Side-chain replacements in a minibinder against a bacterial GAF domain protein

Target sequence: MVLQFMPVSLDNFIRLVANVFDSFTAALFIRSDQGDDLRLVAWESLSPYIVPGCNIGIGQGLIGWVAREGKRLHATCFDRDTRTLGIYSRDIDIKAFLATPLPGGAGVLMVDSKNRYSFPEKKQRILEDCAVVASDLWSSWKSSRELRFYSRWNKWRHGLSGEIEHLLASLKELLGLKCGLVAFHERGNNIFIIKATIGLPQKVRLEGESFDMRKGLVGWLLRYKKHLILSRYGADKHKSYFLWPGEPFDRGPVAIGLFQPIKAGALVWILTGDTDLSGWPEGLAELLVFSLDRVINDYTAKIPEI

Starting binder sequence: SEIDEFKRFMEKQETAYVSLESPNGSRDIEEIENTPLAKEVFSYVDEHFEILHKIEDSGFILLFVRKK

Predicted structure:
């Protein structure tokens, strides 16, 4: 009898999955908040060629098919370039593949092998049970991180004060982002004006500059009156930009845009950086706008008309 | 001992994985559950933890547990 025991973590869990299946790789993908792709969040592999943080589009390849159809997939004889799996940077000798969706379409759990016929029906049912555990682990971990974020948010919102530049700086710190801006659109205009920036090179000055309402992501947020959270910001050569292509914002993979209506028109807050967004709760943008709105409306309400 | 080491580990845990495996899959689930080691492990787990998930196959049991 072999007894094993370990602390709960995604890394320990995926290692257990790899061991139970004698797999070459075991990997867990989670569907993005936008719902259009899968993000690799945990893996255990004998290969040095796993692409860290790789994304797979819904319906793309075998893993994307599992996410789209919500059905287990077993390939007993994989005879294609293994790069088509979407997780390897090189073609290696993978012969078998098994993947199953997580409950509620939350993601995909997969294993592969260099041996043909590695995953008989019993193993396939076990992977489905593992997917239930993976879903619960991810939910519990995300909930725990969300509680920590709410604690930080509550402290942040009680400390909110000062001018728009200070508010932008405090928002950047709360979210763990690198750089961004605030733009103002006056009701009835076809332009917006940059009110503040943060995290730009000292020689770059955008404050007071005007842009057409169709310019970049800022214009998009103003026209559609929507919030935006991107987990792959700047990954595509046809990629969105805040204001113009080649702008001096040091992009990270994460971007967040907030649309805030005010009496005179609207504000847009947009930031980017490399942060762990796993703790960001559902409705984060609404939560942030609500908090900022109380401070900004208090200022406008206290300024008497002349 | 192995069981003492297990108990010392588990005392510090809010949640844990616990697995029992028969070498080469030589035992079914009932045979595993009836071993002296498994009886001590399950007795301890039942007393101090709730089982959130249980995964069973021929020769293999995996528990995901949380402290009561």
């Amino acid at each position: 009898m072999v007894l094993q025991f370990m602390p709960v973590s995604l890394d320990n869990f995926i290692r257990l999955v790899a061991n139970v299946f004698d797999s070459f790789t075991a990997a867990l993908f989670i569907r993005s908040d936008q719902g259009d792709d899968l993000r690799l969040v945990a893996w255990e592999s004998l290969s040095p060629y796993i692409v860290p943080g790789c994304n797979i589009g819904i319906g793309q390849g075998l893993i994307g098919w599992v996410a789209r159809e919500g059905k287990r997939l077993h390939a007993t004889c994989f005879d294609r370039d293994t790069r088509t799996l979407g997780i390897y940077s090189r073609d290696i000798d993978i012969k078998a593949f098994l993947a199953t969706p997580l409950p509620g379409g939350a993601g995909v759990l997969m294993v592969d092998s260099k041996n043909r016929y590695s995953f008989p029906e019993k193993k396939q049912r076990i992977l489905e049970d593992c997917a239930v555990v993976a879903s619960d682990l991810w939910s519990s971990w995300k909930s725990s991180r969300e509680l920590r974020f709410y604690s930080r948010w509550n402290k942040w919102r009680h400390g909110l004060s000062g001018e728009i530049e200070h508010l932008l700086a405090s928002l950047k710190e709360l979210l763990g982002l690198k750089c961004g801006l605030v733009a103002f659109h006056e009701r009835g205009n076809n332009i917006f004006i940059i009110k503040a920036t943060i995290g730009l090179p000292q020689k770059v000055r955008l404050e007071g500059e005007s842009f057409d309402m169709r310019k970049g992501l800022v214009g998009w947020l103003l026209r559609y009156k929507k919030h935006l959270i991107l987990s792959r910001y700047g990954a595509d050569k046809h990629k969105s930009y805040f204001l113009w292509p080649g702008e001096p914002f040091d992009r990270g993979p994460v971007a967040i845009g907030l649309f805030q209506p005010i009496k005179a028109g609207a504000l847009v807050w947009i930031l980017t950086g490399d942060t762990d967004l796993s703790g960001w709760p559902e409705g984060l943008a609404e939560l942030l706008v609500f908090s900022l709105d109380r401070v900004i409306n208090d200022y406008t309400a206290k300024i008497p008309e002349i | 001992s192995e069981i003492d080491e297990f108990k010392r580990f588990m005392e510090k845990q809010e949640t844990a994985y616990v697995s029992l495996e028969s070498p080469n899959g030589s035992r079914d689930i009932e045979e595993i559950e009836n071993t002296p080691l498994a009886k001590e492990v399950f007795s301890y787990v039942d007393e101090h933890f709730e089982i959130l998930h249980k995964i069973e196959d021929s020769g293999f049991i995996l528990l995901f547990v949380r402290k009561k």

The target was a bacterial GAF domain-containing protein, and the binder had 68 residues. The site comprised the target's N-terminal segment, Met1 to Ser9, and helical surfaces spanning Asn12 to Val20 and Lys122 to Leu137. The binder's first strand paired with target Val2, Gln4 and Met6 through backbone hydrogen bonds. Its helices lay against the N-terminal segment, while its sheet faced the target's helices.

All structures here were computer models, and the binding outcomes were predicted from them rather than measured. Each variant was made from, and compared with, the best design so far, called the template.

The variant p.His53Arg, in the binder's second strand, was predicted to bind far more loosely than the template. His53 had rested against target Val133 and hydrogen-bonded to Asp136. Arginine could in principle pair with that aspartate, but the complex could not be modelled reliably. A long, flexible cation may have been a poor substitute for a ring beside the valine.

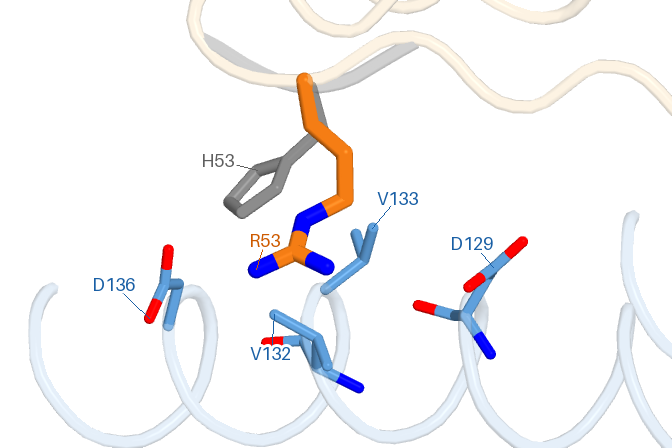
Binder p.His53Arg laid onto the template's pose near target Val133 and Asp136, with the old side chain gray, the new one orange and target residues blue. Dashes in these pictures mark polar contacts in a single prediction; the text follows the consensus of the predictions, so the two can differ.

As a variant of the template, p.Leu37Ala with p.His53Arg was a far weaker predicted binder. Leu37, in the third helix, had touched target Met1 and Leu3, which alanine would struggle to reach. No dependable binding geometry emerged, and since p.His53Arg alone had been very damaging, the cost of the alanine remained unknown.

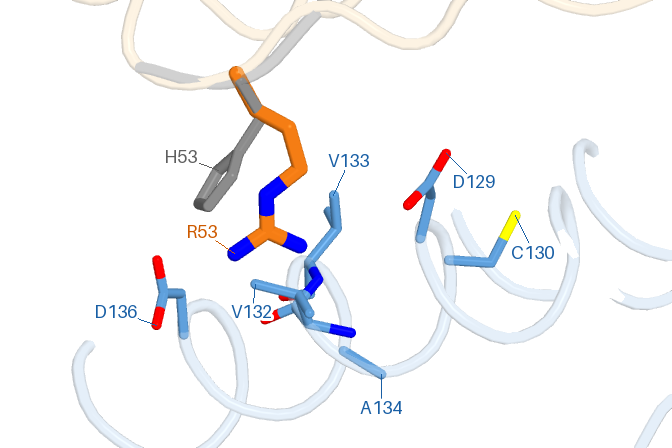
Binder p.His53Arg from this variant, laid onto the template's pose near target Asp129, Val133 and Asp136.

The binder carrying p.Asp57Asn, in the second strand, roughly matched the template in predicted binding. Asparagine kept the aspartate's contact with target Ile126 and also reached Lys122, hydrogen-bonding to its backbone. These additions brought no clear advantage, and the template was retained.

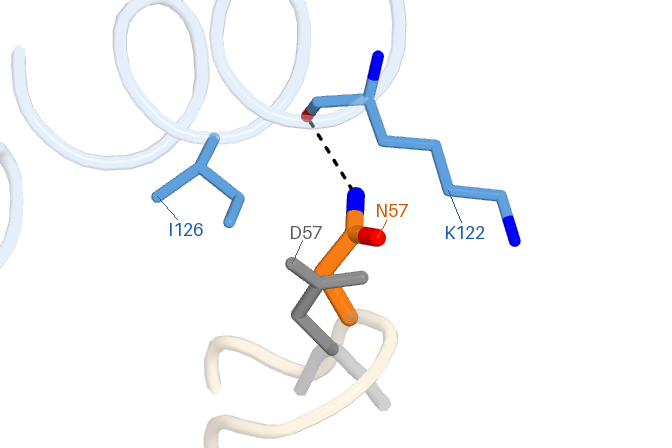
Binder p.Asp57Asn with target Lys122 and Ile126.

The variant p.His53Lys was expected to bind more loosely than the template. Its placement on the target was uncertain, so nothing could be identified in place of the histidine's contacts with target Val133 and Asp136. Like arginine, lysine suggested that a nearby acid was not enough to make a flexible positive side chain fit.

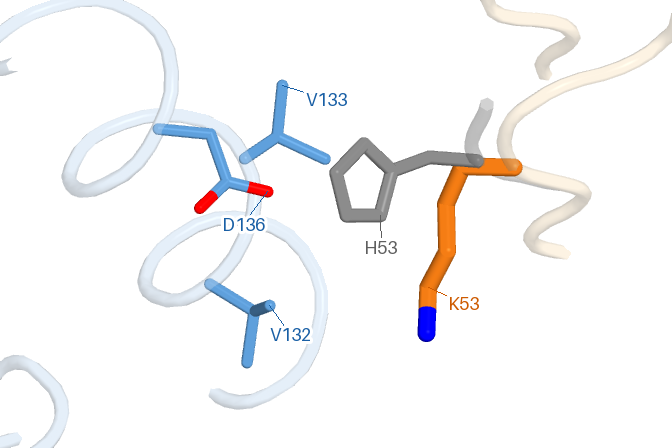
Binder p.His53Lys with target Val132, Val133 and Asp136.

With p.Gln13Arg, in the loop before the first strand, the design was a weaker predicted binder than the template. Gln13 had only grazed target Pro7, and the arginine variant gave no trustworthy model of the complex. So marginal an original contact did not explain the loss.

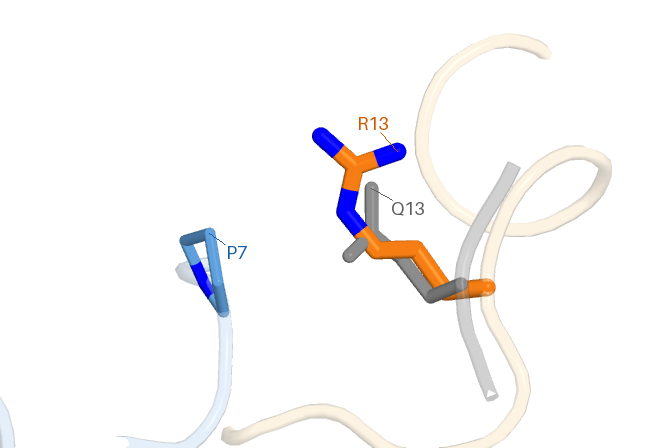
Binder p.Gln13Arg with target Pro7.

The binder carrying p.Phe9Tyr and p.Leu20Met underperformed the template in predicted binding. Phe9, in the first helix, had covered target Phe5, Met6 and Pro7, while Leu20, in the first strand, had met target Met1 and Leu3. The new contacts could not be established. An added hydroxyl or a more flexible chain might have disturbed these nonpolar patches, but the effects could not be separated.

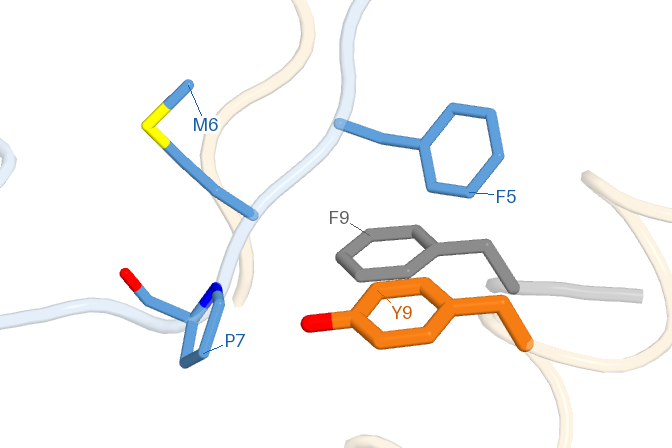
Binder p.Phe9Tyr with target Phe5, Met6 and Pro7.

The variant p.Ser19Leu, in the first strand, was predicted to bind more tightly than the template. Serine had offered only backbone hydrogen bonding to target Gln4. Leucine kept this and added packing against target Gln4, Leu16 and Val20, probably covering nonpolar surface that serine was too small to reach. Elsewhere, binder Tyr17, Asp57 and Phe60 gained contacts with target Asn12, Lys122 and Ile126, respectively, while binder Leu20 left target Met1. This variant became the template.

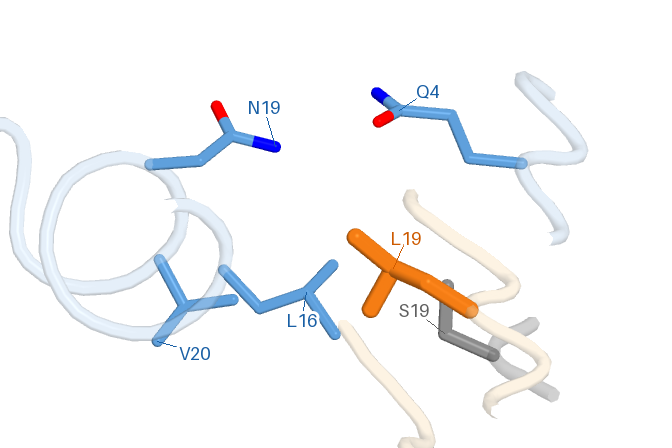
Binder p.Ser19Leu with target Gln4, Leu16, Asn19 and Val20.

As a variant of that template, p.Glu2Gln with p.His53Tyr was a stronger predicted binder. In the first helix, Gln2 touched target Leu3 as glutamate had. Tyr53 gave up the histidine's hydrogen bond and lay against both target Val133 and Asp136, while binder Phe60 lost touch with target Ile126. A broad ring plausibly suited this surface better than arginine or lysine had, although neither replacement in the pair was tested alone. Both were carried forward.

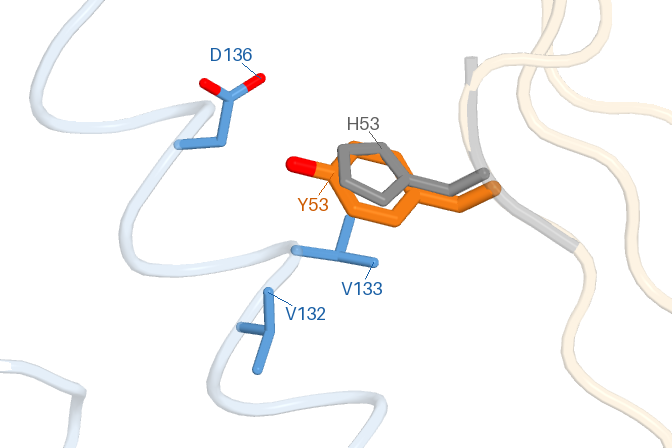
Binder p.His53Tyr with target Val132, Val133 and Asp136.

The binder carrying p.Tyr17Phe, in the first strand, outperformed the template in predicted binding by a large margin. Phenylalanine preserved the backbone pairing with target Met6 and the contacts with Met6, Val8, Asn12, Phe13 and Leu16, and it reached Leu137 as well. Binder Glu21 also gained a hydrogen bond to target Gln4. Burying a hydroxyl without a partner is costly, so removing it probably suited this largely hydrophobic pocket. This variant became the template.

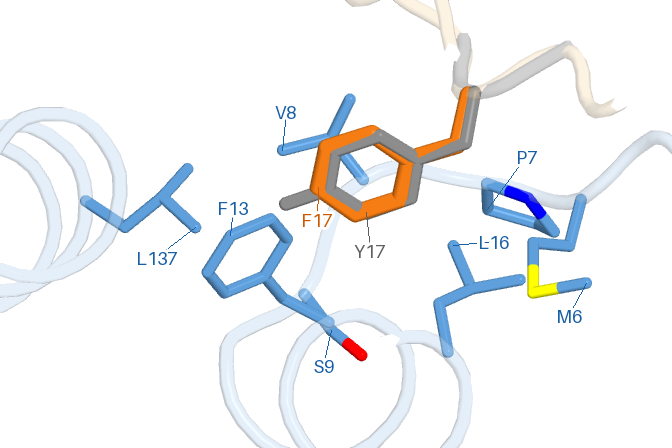
Binder p.Tyr17Phe with target Met6, Val8, Phe13, Leu16 and Leu137.

The variant p.Asp57Asn, made on this newer template, was predicted to bind about as well as it did. Asp57 by now formed salt bridges with target Lys122 and Lys123. Asparagine lost these and touched only Ile126, which binder Ile55 now also reached. Exposed salt bridges often add little because water competes for the charges, which may explain why the template's aspartate was dispensable, though it was kept.

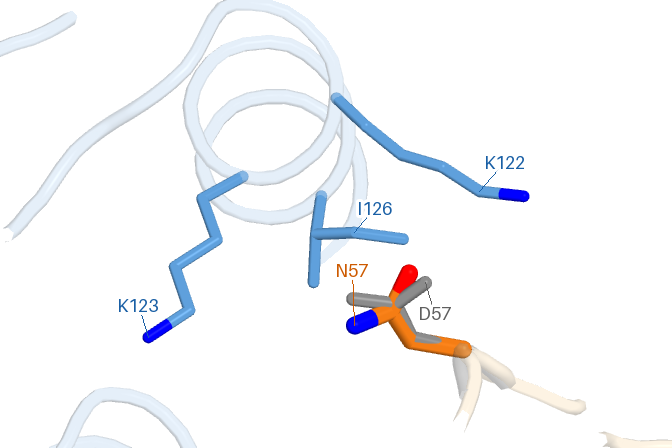
Binder p.Asp57Asn with target Lys122, Lys123 and Ile126.

With p.Glu21Lys, in the first strand, the design was about as effective a predicted binder as the template. Lysine retained the backbone pairing with target Val2 and hydrogen bonding to Asn19. It lost the bond to Gln4 but reached the Asn19 backbone and formed a salt bridge with Asp22, while binder Tyr53 lost contact with target Asp136. The gains and losses apparently balanced, and the replacement was not adopted.

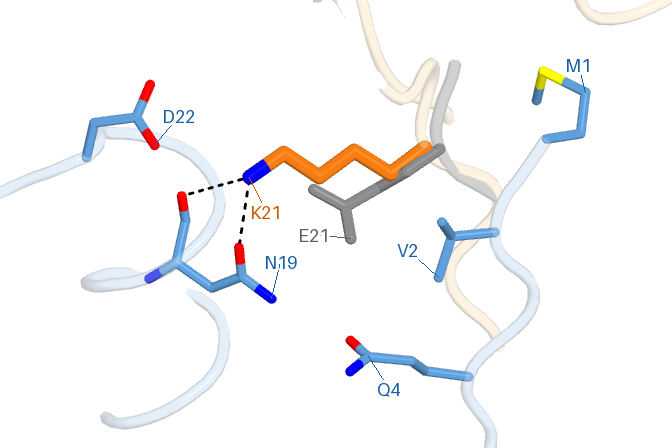
Binder p.Glu21Lys with target Val2, Gln4, Asn19 and Asp22.

The binder carrying p.Arg27Leu, in the loop after the first strand, roughly matched the template in predicted binding. Arginine had leaned on target Met1, which leucine scarcely reached. Binder Pro23 picked up contact with Met1, while binder Glu5 lost target Phe5 and binder Glu21 lost its bond to target Gln4. The target's terminal residue seemed able to accept different neighbours, and the template stood.

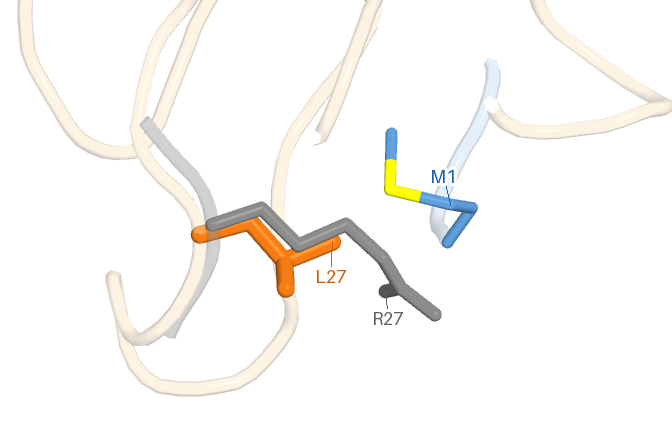
Binder p.Arg27Leu with target Met1.

The variant combining p.Ala16Val and p.Leu20Val, both in the first strand, was expected to bind on a par with the template. Val16, like alanine, only brushed the target's N-terminal segment. Val20 touched target Met1 instead of Leu3. Binder Ala38 also reached Met1 as binder Arg27 and Thr35 left it, and binder Glu21 lost its bond to target Asn19. Contacts were rearranged without evident benefit, and neither replacement was kept.

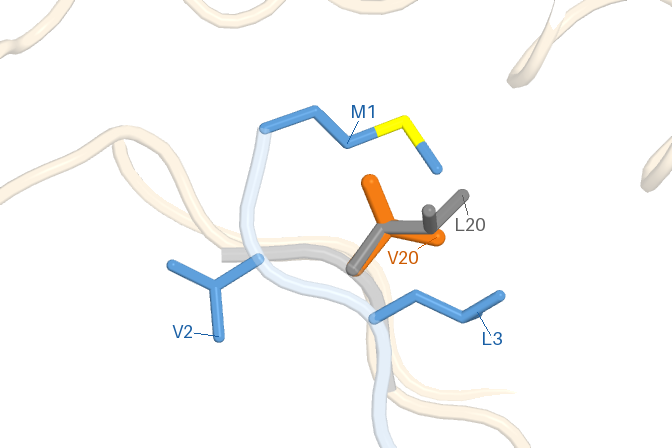
Binder p.Leu20Val with target Met1, Val2 and Leu3.

As a variant of the template, p.Phe9Pro was a far weaker predicted binder. Proline kept contact with target Phe5 but lost Met6 and Pro7. Binder Gln2, Glu5 and Phe17 also lost packing against target Leu3, Phe5 and Met6, respectively, despite new contacts by binder Met10, Leu20 and Pro23. Proline lacks both an aromatic ring and a backbone amide hydrogen, so it probably uncovered the patch and distorted the first helix.

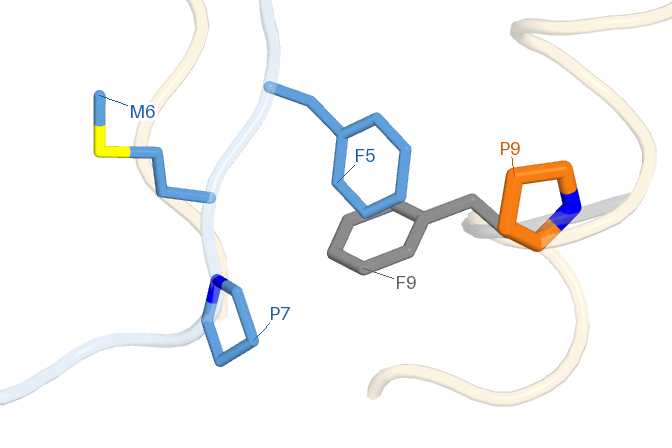
Binder p.Phe9Pro with target Phe5, Met6 and Pro7.

The binder carrying p.Glu56Tyr and p.Phe60Met underperformed the template in predicted binding. Position 56, in the second strand, remained at the fringe of target Ile126, and Met60, in the third, touched target Val20 as phenylalanine had. However, binder Leu19 lost target Leu16 and Val20, and binder Glu21 lost its bond to target Asn19. The harm may have come indirectly through these neighbours, though it could not be assigned to either replacement.

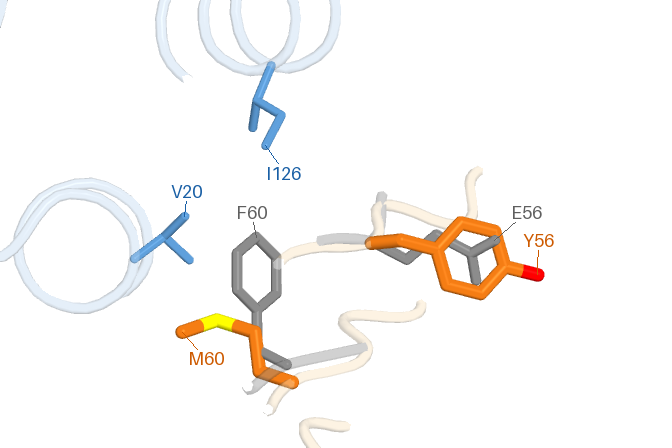
Binder p.Phe60Met and p.Glu56Tyr with target Val20 and Ile126.

The variant p.Glu21Gln was predicted to bind about as tightly as the template. Glutamine kept the backbone pairing with target Val2 and the hydrogen bond to Asn19, losing the one to Gln4. With acidic, basic and neutral side chains performing alike, charge seemed unimportant here, and glutamate was retained.

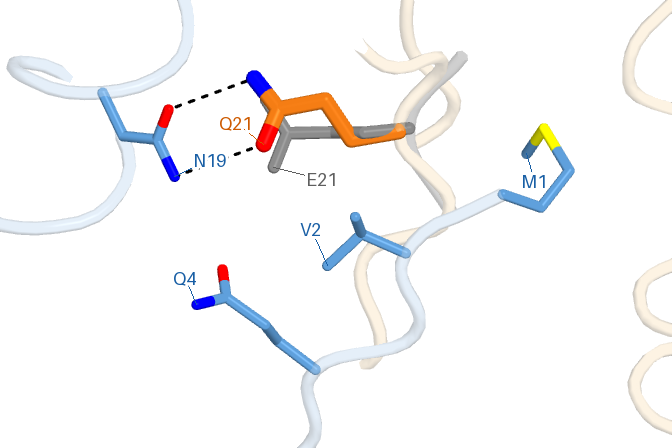
Binder p.Glu21Gln with target Val2, Gln4 and Asn19.

The best design therefore carried p.Glu2Gln, p.Tyr17Phe, p.Ser19Leu and p.His53Tyr. It was predicted to bind far better than the starting design, with a confidently modelled interface.

Final binder sequence: SQIDEFKRFMEKQETAFVLLESPNGSRDIEEIENTPLAKEVFSYVDEHFEILYKIEDSGFILLFVRKK

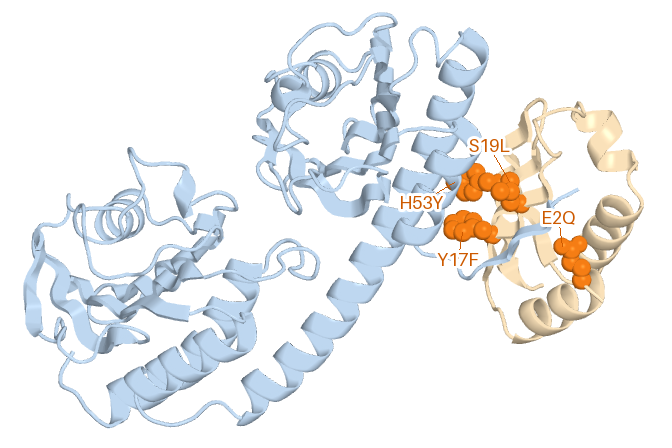
The final complex, with the target pale blue, the binder pale orange and side chains that differ from the start as orange spheres.

Overall, the predictions favored a paired strand supported by hydrophobic side chains. Binder positions 17, 19 and 21 supplied backbone hydrogen bonds to target Met6, Gln4 and Val2. Position 17 did best with phenylalanine, without a hydroxyl, among target Val8, Phe13, Leu16 and Leu137, and position 19 with leucine against target Leu16 and Val20. The models also favored keeping binder Phe9 over target Phe5 to Pro7, and a ring at position 53 beside target Val133 and Asp136, with tyrosine supported only alongside Gln2. Binder positions 21, 27 and 57 tolerated changes in charge, and extra polar contacts at 21 and 57 brought no clear predicted gain. The predictions argued against arginine or lysine at binder position 53, arginine at 13 and proline at 9, and against the pairs p.Phe9Tyr with p.Leu20Met and p.Glu56Tyr with p.Phe60Met.